The target was subtilisin inhibitor-like protein 12 from Streptomyces hygroscopicus (residues unprefixed): SLYPASALVLTVGHGADAATAEVQRAVTLSCRPTPTGTHPAPAQACAELHSVGGALGLLRTGAEPGRMCTKEWRPITVTAEGVWDGRRVSYEHTFANNCFKNAAPTTVFEF

The starting binder was an antibody Fv (heavy chain H:, light chain L:, each numbered sequentially): VH: QVQLVQSGAEVKKPGASVKVSCKAFGYGSLRYGIHWVRQAPGQGLEWVGWIAMLVPMTNYAQKFQGRVTMTRDTSISTAYMELSRLRSDDTAVYYCARLSSGITGLAIWGQGTMVTVSS VL: DIQMTQSPSSVSASVGDRVTIACRASESIDKELNWYQQRPGKAPQLLIYAASSLASGVPSRFSGSGSGTDFTLTINSLQPEDFATYYCQQDLQLPLTFGGGTKLEIK

Structure prediction before any mutation:
């Protein structure tokens, strides 16, 4: 194939880890040849992933300066699984609560 | 803990199809897809493909493209692998496997399903 | 596809020995390397992930090392239950690919 796969399953769920979290939403995101999928903003999400070369660990998940959240533990765990340019993706990250998730600059998990 | 339980052994003639099931039991999330790996008698391990459980997404090894179809039924936490136009060299044990949280290797394996293709 | 080469294909050893198994990738896979143990008639079991991290419940006599293209699995003080076949496997990219296996036999 001339089009190496860049396609991910993305999830958001309530819970402290990917194995036990209650999945709230799951979407597809395909970035080659053009952004598509059930993600609500595929072009923006794909552009962000391109900016980090598909290395989801480089996504900016920390709260933006000036955004204030309580430290209440109501964890939200996000995951990505699939491929980017043929490379396997298996990623998870846990936010302390929804405020921290909303305060993060990354748009990949905004769905 | 999560367990993967597969359907029983199958004996098939060349040209037929086989459909193997893999049911997840116990605590766990359907977030992780199911990998399929086969092993011919006395030989090593070969990846067949992967299927997501929560959305319609699959990846197949090029060798199997056009002969393998993976499906799932989330209501019973079950993944399926169907291999068509069977040949004698498809004789193998077929395993399903998946990741576990925080571990990047295939941590959870089914018991395997022997598929024998003989004329 | 990334080819994985294991050596040796078999090794004979005694209980208490230290055994080292090598695995080489055809291109750099950073630390995206797993090791599995497979006993006769059983499914593989994950021993090591990310080149050097022990999977849950795996005895500390097992260790993994390496990065890039060259990796090793070491078993310190071999036990009777360790006689099995060992496989390395890269998970940097699809298709996932496995080494040819190393059969560890009792001397």
């Amino acid at each position: 194939s001339l089009y190496p796969a860049s396609a991910l399953v993305l999830t958001v769920g309530h819970g402290a880890d990917a194995a036990t979290a209650e999945v709230q939403r799951a979407v597809t995101l395909s970035c080659r040849p053009t952004p598509t999928g059930t993600h609500p903003a595929p072009a923006q999400a794909c552009a962000e992933l391109h900016s980090v070369g598909g290395a989801l660990g480089l996504l900016r998940t920390g709260a933006e300066p000036g955004r204030m959240c309580t430290k209440e533990w109501r964890p939200i765990t996000v995951t990505a699984e699939g491929v980017w340019d043929g490379r396997r993706v298996s990623y998870e990250h846990t936010f302390a609560n929804n405020c921290f998730k909303n305060a993060a600059p990354t748009t990949v998990f905004e769905f | 803990q999560v367990q993967l339980v597969q359907s029983g052994a199958e004996v098939k003639k060349p040209g037929a199809s086989v459909k193997v099931s893999c049911k997840a039991f116990g605590y766990g999330s359907l977030r992780y897809g199911i990998h399929w790996v086969r092993q011919a008698p006395g030989q090593g391990l070969e990846w067949v493909g992967w299927i997501a459980m929560l959305v319609p997404m699959t990846n197949y090894a090029q060798k199997f493209q056009g002969r393998v179809t993976m499906t799932r039924d989330t209501s019973i936490s079950t993944a399926y692998m169907e291999l068509s136009r069977l040949r004698s060299d498809d004789t193998a044990v077929y395993y399903c496997a998946r990741l576990s949280s925080g571990i990047t290797g295939l941590a959870i394996w089914g018991q395997g399903t022997m598929v024998t293709v003989s004329s | 596809d990334i080819q994985m080469t294991q050596s040796p294909s078999s090794v004979s050893a005694s209980v208490g020995d230290r055994v080292t198994i090598a695995c080489r990738a055809s291109e750099s896979i950073d630390k995206e390397l797993n090791w599995y143990q497979q006993r006769p008639g059983k499914a593989p079991q994950l021993l090591i992930y990310a080149a050097s991290s022990l999977a849950s419940g795996v005895p500390s006599r097992f260790s993994g090392s390496g990065s890039g293209t060259d990796f090793t699995l070491t078993i310190n003080s071999l036990q009777p239950e360790d006689f099995a076949t060992y496989y390395c496997q890269q998970d940097l990219q699809l298709p996932l690919t496995f080494g040819g296996g190393t059969k560890l036999e009792i001397k």

Nothing was measured in a laboratory; every structure and outcome was a computed prediction.

## Trial 1

The first replacements were H:tryptophan 50 to arginine and H:threonine 104 to aspartate. H:Trp50 had lain against Glu81 and hydrogen-bonded to it, while the H:Thr104 backbone had bonded to Arg88. Given both, the binder was predicted to bind far worse than the starting design. No reliable pose emerged, so neither replacement could be singled out.

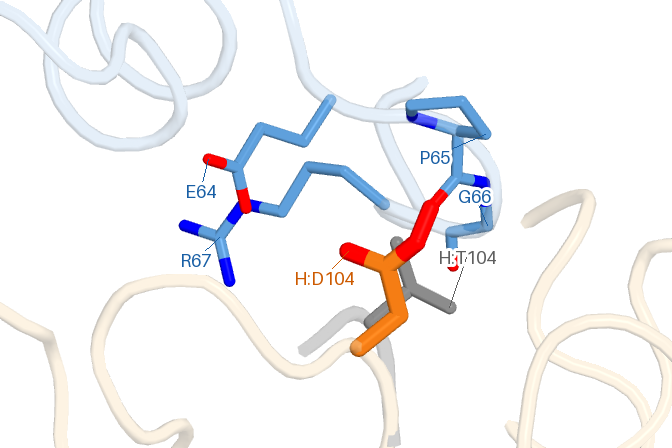
H:threonine 104 to aspartate near target Glu64 to Arg67, with the old binder overlaid on the new pose (old side chain gray, new orange, target blue). Here and below, any dashes link polar atoms that lie close in one sampled model; the description keeps to bonds found in a majority of the models.

## Trial 2

This trial changed L:aspartate 91 to asparagine and L:leucine 92 to aspartate. L:Asp91 had formed a salt bridge with Arg88, and L:Leu92 had touched Arg87 and shared a backbone hydrogen bond with Arg88. In silico, the pair lowered affinity. The pose was uncertain, but neutralizing the partner of Arg88 was a plausible cause.

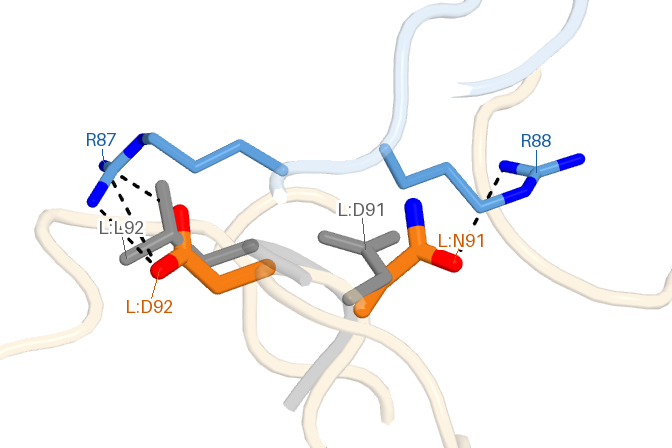
L:aspartate 91 to asparagine and L:leucine 92 to aspartate, beside target Arg87 and Arg88.

## Trial 3

Changing H:tyrosine 32 to methionine removed a residue that had touched Ala18 and hydrogen-bonded to Glu92. Afterward, the binder showed parity in predicted affinity with the running best, still the starting design. H:Met32 only grazed Ala18 and Glu81, suggesting that the tyrosine's contacts were dispensable.

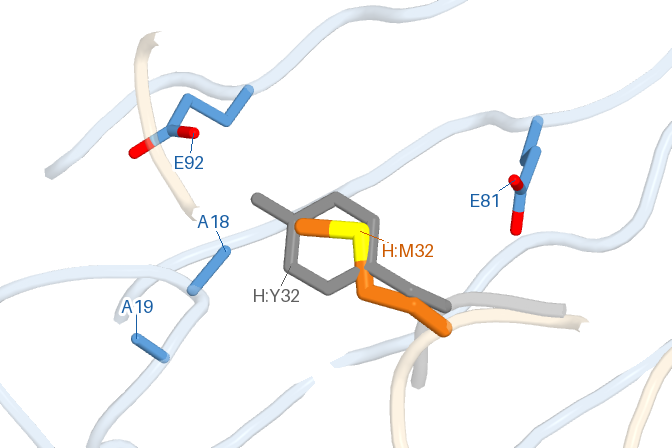
H:tyrosine 32 to methionine, with target Ala18, Glu81 and Glu92.

## Trial 4

Next came H:leucine 54 to tryptophan and H:serine 101 to tyrosine. H:Leu54 had rested on Val23 and Ala26; H:Ser101 had touched Ala19 and hydrogen-bonded to Glu92. With these replacements, expected affinity decreased sharply. The binder could not be placed with confidence, perhaps because one or both rings lacked room.

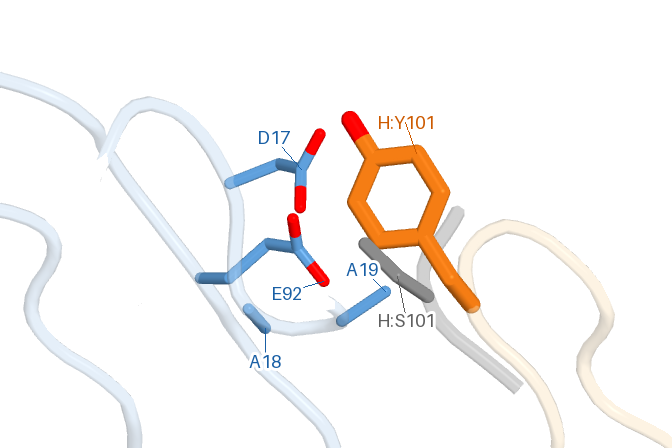
H:serine 101 to tyrosine, with target Ala18, Ala19 and Glu92.

## Trial 5

The replacement L:leucine 94 to methionine altered a residue that had contacted Val83 and bonded backbone to backbone with Gly86. Given methionine, the binder was predicted to bind no differently, and leucine stayed. H:Met94 kept both interactions and also reached Arg88, so the site apparently accepted either hydrophobic side chain.

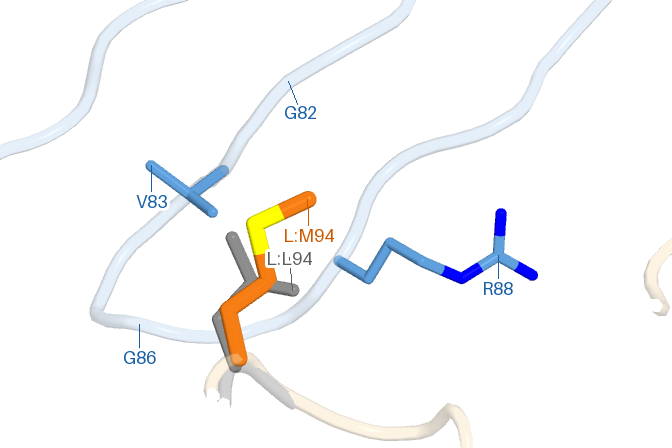
L:leucine 94 to methionine, with target Val83, Gly86 and Arg88.

## Trial 6

This trial combined H:tyrosine 32 to arginine, H:methionine 57 to phenylalanine and L:glutamine 93 to glutamate. H:Tyr32 had engaged Ala18 and Glu92, H:Met57 had spanned Ala7, Leu8, Val9 and Thr28, and L:Gln93 had brushed Gly86 to Arg88. In silico, the combination greatly lowered affinity. Without a dependable pose, the new charges and the rigid ring all remained possible causes.

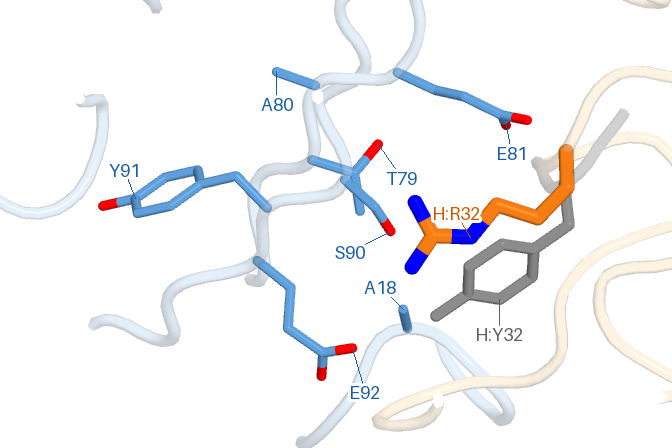
H:tyrosine 32 to arginine, with target Ala18, Glu81 and Glu92.

## Trial 7

Here H:methionine 57 to tyrosine accompanied H:asparagine 59 to glutamate. H:Met57 had covered Ala7 to Val9 and Thr28, whereas H:Asn59 had made no lasting contact. The binder then showed a large loss in computed affinity and no trustworthy pose. As in trial 6, an aromatic ring at H:57 may have fitted the target's strands poorly.

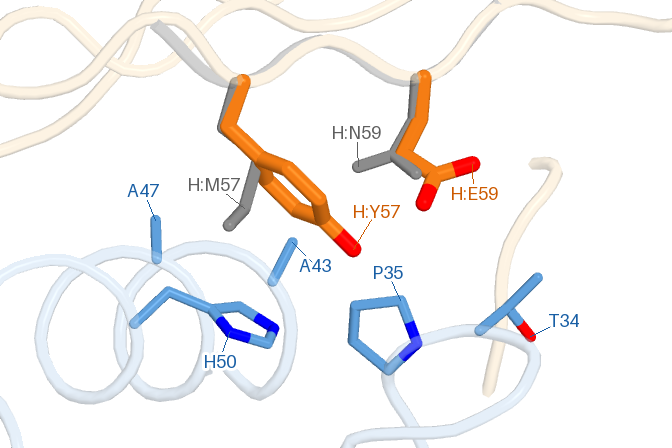
H:methionine 57 to tyrosine and H:asparagine 59 to glutamate near target Pro35, Ala47 and His50, with the old binder overlaid on the new pose.

## Trial 8

The replacements were H:arginine 31 to threonine, H:tyrosine 32 to histidine and H:methionine 57 to leucine. H:Arg31 had hydrogen-bonded to Thr11 and lain across it, Ala18, Val23 and Thr79; the other two had made the contacts described in trial 6. With all three, predicted affinity increased, and this design became the running best.

H:Thr31 sat against Ala18 and bonded to its backbone, H:His32 skimmed Ala18 and Glu81, and H:Leu57 retained Ala7 and Leu8 as H:Trp50 reached Val9. Shorter side chains may have seated the loops better, though no single replacement could be credited.

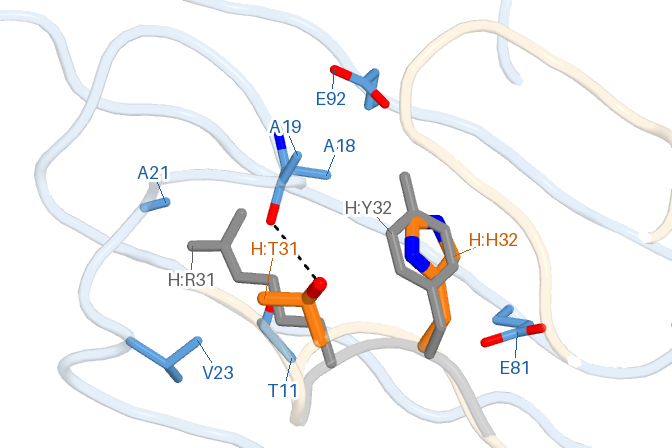
H:arginine 31 to threonine and H:tyrosine 32 to histidine, with target Thr11, Ala18 and Glu81.

## Trial 9

This trial introduced H:leucine 54 to tyrosine, H:valine 55 to tyrosine and L:aspartate 91 to tryptophan. The heavy-chain pair had covered Val9, Val23 and Ala26 to Thr28, while L:Asp91 had paired with Arg88. Given these rings, the binder was expected to bind far worse than the running best. No convincing pose remained, possibly through crowding or loss of the salt bridge.

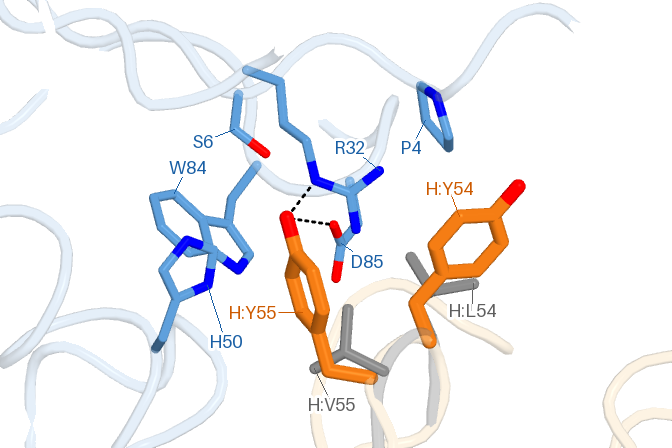
H:leucine 54 and H:valine 55 to tyrosine near target Arg32, His50 and Trp84, with the old binder overlaid on the new pose.

## Trial 10

Next were H:asparagine 59 to tyrosine and L:aspartate 91 to glutamate. H:Asn59 had scarcely reached Val83, and L:Asp91 had held Arg88. In silico, the pair raised affinity, and both were carried forward. H:Tyr59 met Tyr3 and Val83 and hydrogen-bonded to the Ala7 backbone, while L:Glu91 preserved the salt bridge. Either the ring's added surface or the acid's longer reach could have helped.

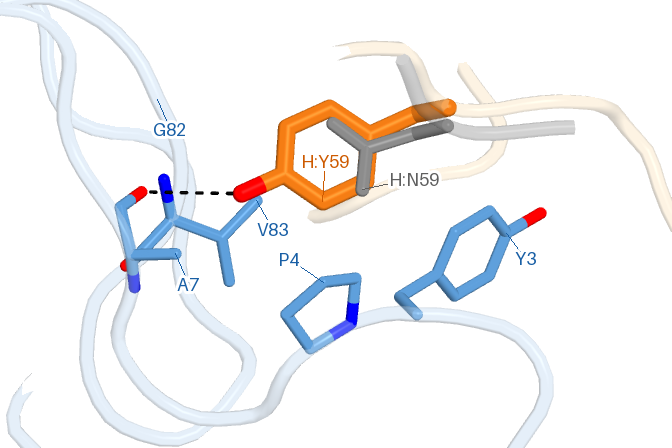
H:asparagine 59 to tyrosine, with target Tyr3, Ala7 and Val83.

## Trial 11

This trial joined H:glycine 28 to phenylalanine, H:leucine 54 to valine and H:tyrosine 59 to tryptophan. H:Gly28 had grazed the loop around Ala19, H:Leu54 had touched Val23 and Ala26, and H:Tyr59 had engaged Tyr3, Ala7 and Val83. Afterward, modelled affinity roughly matched that of the running best, which stood. H:Phe28 found no stable partner, H:Val54 kept Ala26, and H:Trp59 met Tyr3 and Gly82. New loop contacts from H:Ser29 may have offset the losses.

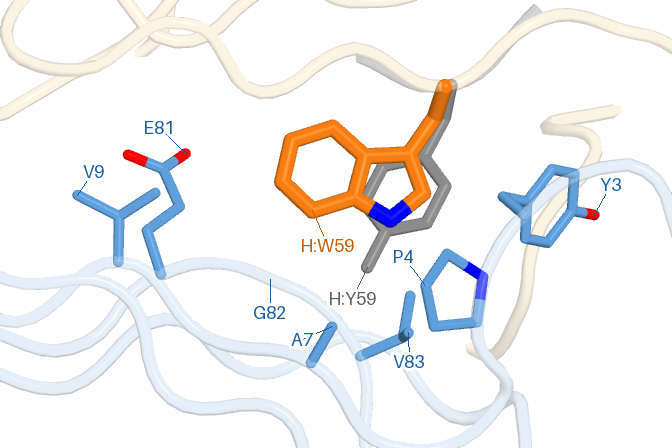
H:tyrosine 59 to tryptophan, with target Tyr3, Gly82 and Val83.

## Trial 12

The replacements were H:histidine 32 to arginine, H:valine 55 to isoleucine and L:leucine 92 to alanine. H:His32 had skimmed Ala18 and Glu81, H:Val55 had covered Val9 and Ala26 to Thr28, and L:Leu92 had engaged Arg87 and Arg88. With these, predicted affinity fell steeply. No credible pose explained the fall, although arginine at H:32 had also accompanied the loss in trial 6.

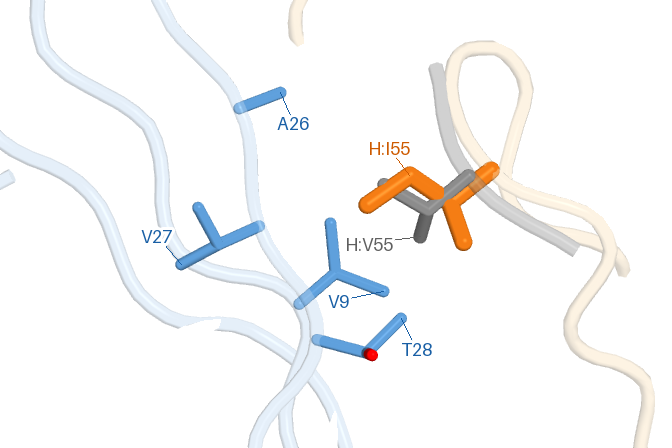
H:valine 55 to isoleucine, with target Val9 and Ala26 to Thr28.

## Trial 13

A lone replacement, H:threonine 31 to isoleucine, removed a residue that had touched Ala18 and Thr79 and hydrogen-bonded to the Ala18 backbone. Given isoleucine, the binder was predicted to bind better and became the running best. H:Ile31 gave up the bond but added Val23 to both contacts. Filling this largely nonpolar patch seemingly mattered more than the hydrogen bond.

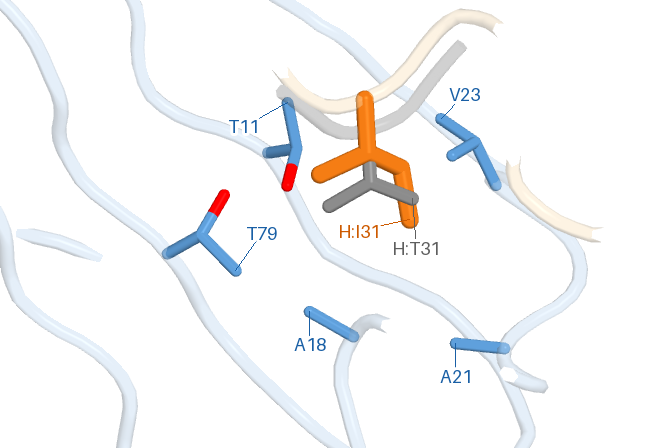
H:threonine 31 to isoleucine, with target Ala18, Val23 and Thr79.

## Trial 14

Two reversions, H:leucine 57 to methionine and H:tyrosine 59 to asparagine, accompanied L:glutamate 32 to lysine. The heavy-chain residues had contacted Tyr3, Ala7, Leu8 and Val83; L:Glu32 had lacked a steady partner. In silico, affinity hardly changed, and none was kept. H:Met57 regained Val9 and Thr28, H:Asn59 made only glancing contacts, and L:Lys32 stayed unengaged. Gains and losses may have cancelled.

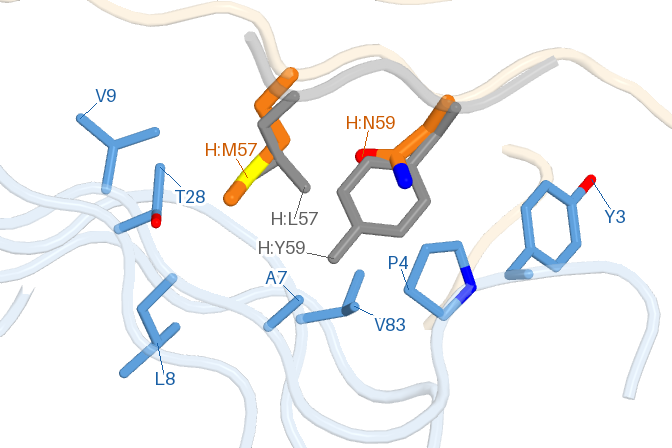
H:leucine 57 to methionine and H:tyrosine 59 to asparagine, with target Tyr3, Val9, Thr28 and Val83.

## Trial 15

The replacement H:leucine 99 to tyrosine enlarged a side chain that had leaned on Arg88. With it, expected affinity decreased. H:Tyr99 hydrogen-bonded to Arg88 and also touched Ser90, but H:Tyr27 lost its hold on Thr20 and Ala21. The ring may have shifted the binder, gaining local contacts at a cost elsewhere.

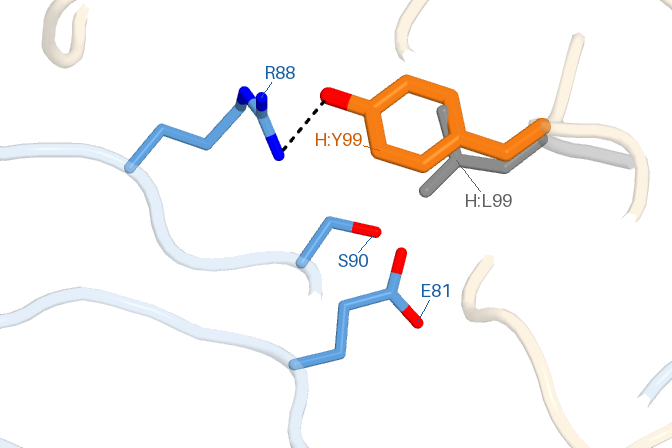
H:leucine 99 to tyrosine, with target Glu81, Arg88 and Ser90.

## Trial 16

This trial combined H:glycine 28 to serine, H:tyrosine 59 to asparagine and L:leucine 94 to valine. H:Gly28 had brushed the Ala19 loop, H:Tyr59 had engaged Tyr3, Ala7 and Val83, and L:Leu94 had touched Val83 and Arg88. Afterward, the binder showed a slight gain in predicted affinity and became the running best.

L:Val94 nestled against Val83 and Gly86, bonding to the latter's backbone, while H:Ser28 and H:Asn59 hardly reached the target. Arg88 gained a hydrogen bond from H:His35 and lost one from H:Thr104. The smaller side chains may have let this target loop settle closer.

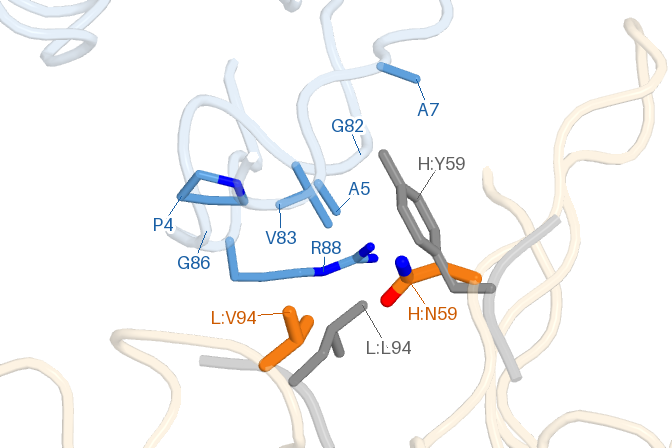
L:leucine 94 to valine and H:tyrosine 59 to asparagine, with target Val83, Gly86 and Arg88.

## Trial 17

The replacements H:isoleucine 31 to arginine, H:histidine 32 to tyrosine and H:leucine 57 to methionine restored starting residues. H:Ile31 had covered Ala18, Val23 and Thr79, H:His32 had grazed Ala18 and Glu81, and H:Leu57 had lain along Ala7 to Val9. Given all three, the binder was predicted to bind far worse.

Yet H:Arg31 hydrogen-bonded to Thr11 and the backbones of Ala18 and Thr77, H:Tyr32 bonded to Glu92, and H:Met57 added Thr28. The contacts did not explain the loss, though it agreed with trials 8 and 13. Burying a charge in the nonpolar patch was one possible cost.

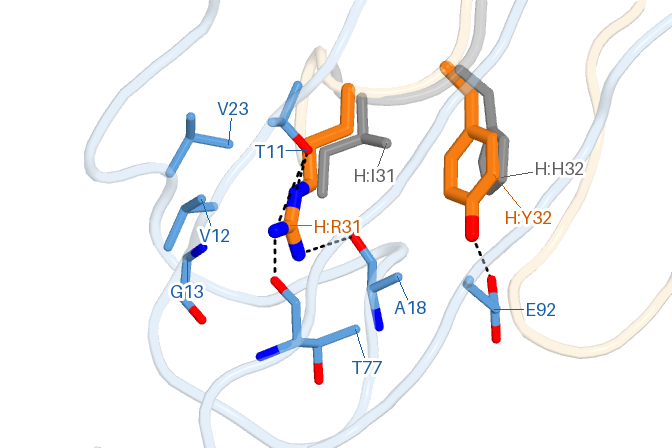
H:isoleucine 31 to arginine and H:histidine 32 to tyrosine, with target Thr11, Ala18, Thr77 and Glu92.

## What the predictions favored

The overall best design, predicted to bind far better than the start, came from trial 16: VH: QVQLVQSGAEVKKPGASVKVSCKAFGYSSLIHGIHWVRQAPGQGLEWVGWIAMLVPLTNYAQKFQGRVTMTRDTSISTAYMELSRLRSDDTAVYYCARLSSGITGLAIWGQGTMVTVSS VL: DIQMTQSPSSVSASVGDRVTIACRASESIDKELNWYQQRPGKAPQLLIYAASSLASGVPSRFSGSGSGTDFTLTINSLQPEDFATYYCQQELQVPLTFGGGTKLEIK

It differed from the start at H:Ser28, H:Ile31, H:His32, H:Leu57, L:Glu91 and L:Val94, and its interface was modelled with confidence.

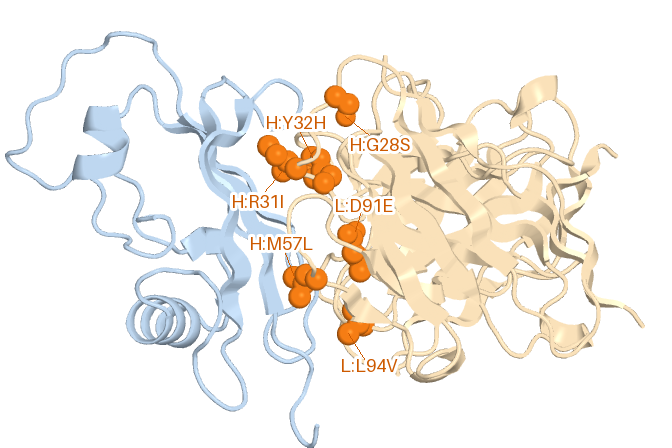
The whole final complex, with the target pale blue, the binder pale orange and side chains that differ from the start as orange spheres.

The predictions favored moderately sized aliphatic side chains on the target's nonpolar surfaces: H:Ile31 against Ala18, Val23 and Thr79; H:Leu54, H:Val55 and H:Leu57 along the strands bearing Val9 and Ala26; and L:Val94 beside Val83. Only isoleucine's gain was isolated. They also favored keeping polar partners for the target's charges: H:Trp50 and the H:Gly33 backbone for Glu81, H:Ser101 and the H:Gly102 backbone for Glu92, and H:His35 and the L:Leu92 backbone for Arg88. An acid at L:91 appeared preferable, although its salt bridge was not among the final contacts, whereas H:28 and H:59 tolerated varied sizes.

The predictions disfavored tyrosine at H:99. Less certainly, because these came in combinations, they argued against aromatic rings at H:54, H:55, H:57 and H:101, and against arginine at H:31, H:32 and H:50. Extra hydrogen bonds alone did not ensure higher predicted affinity.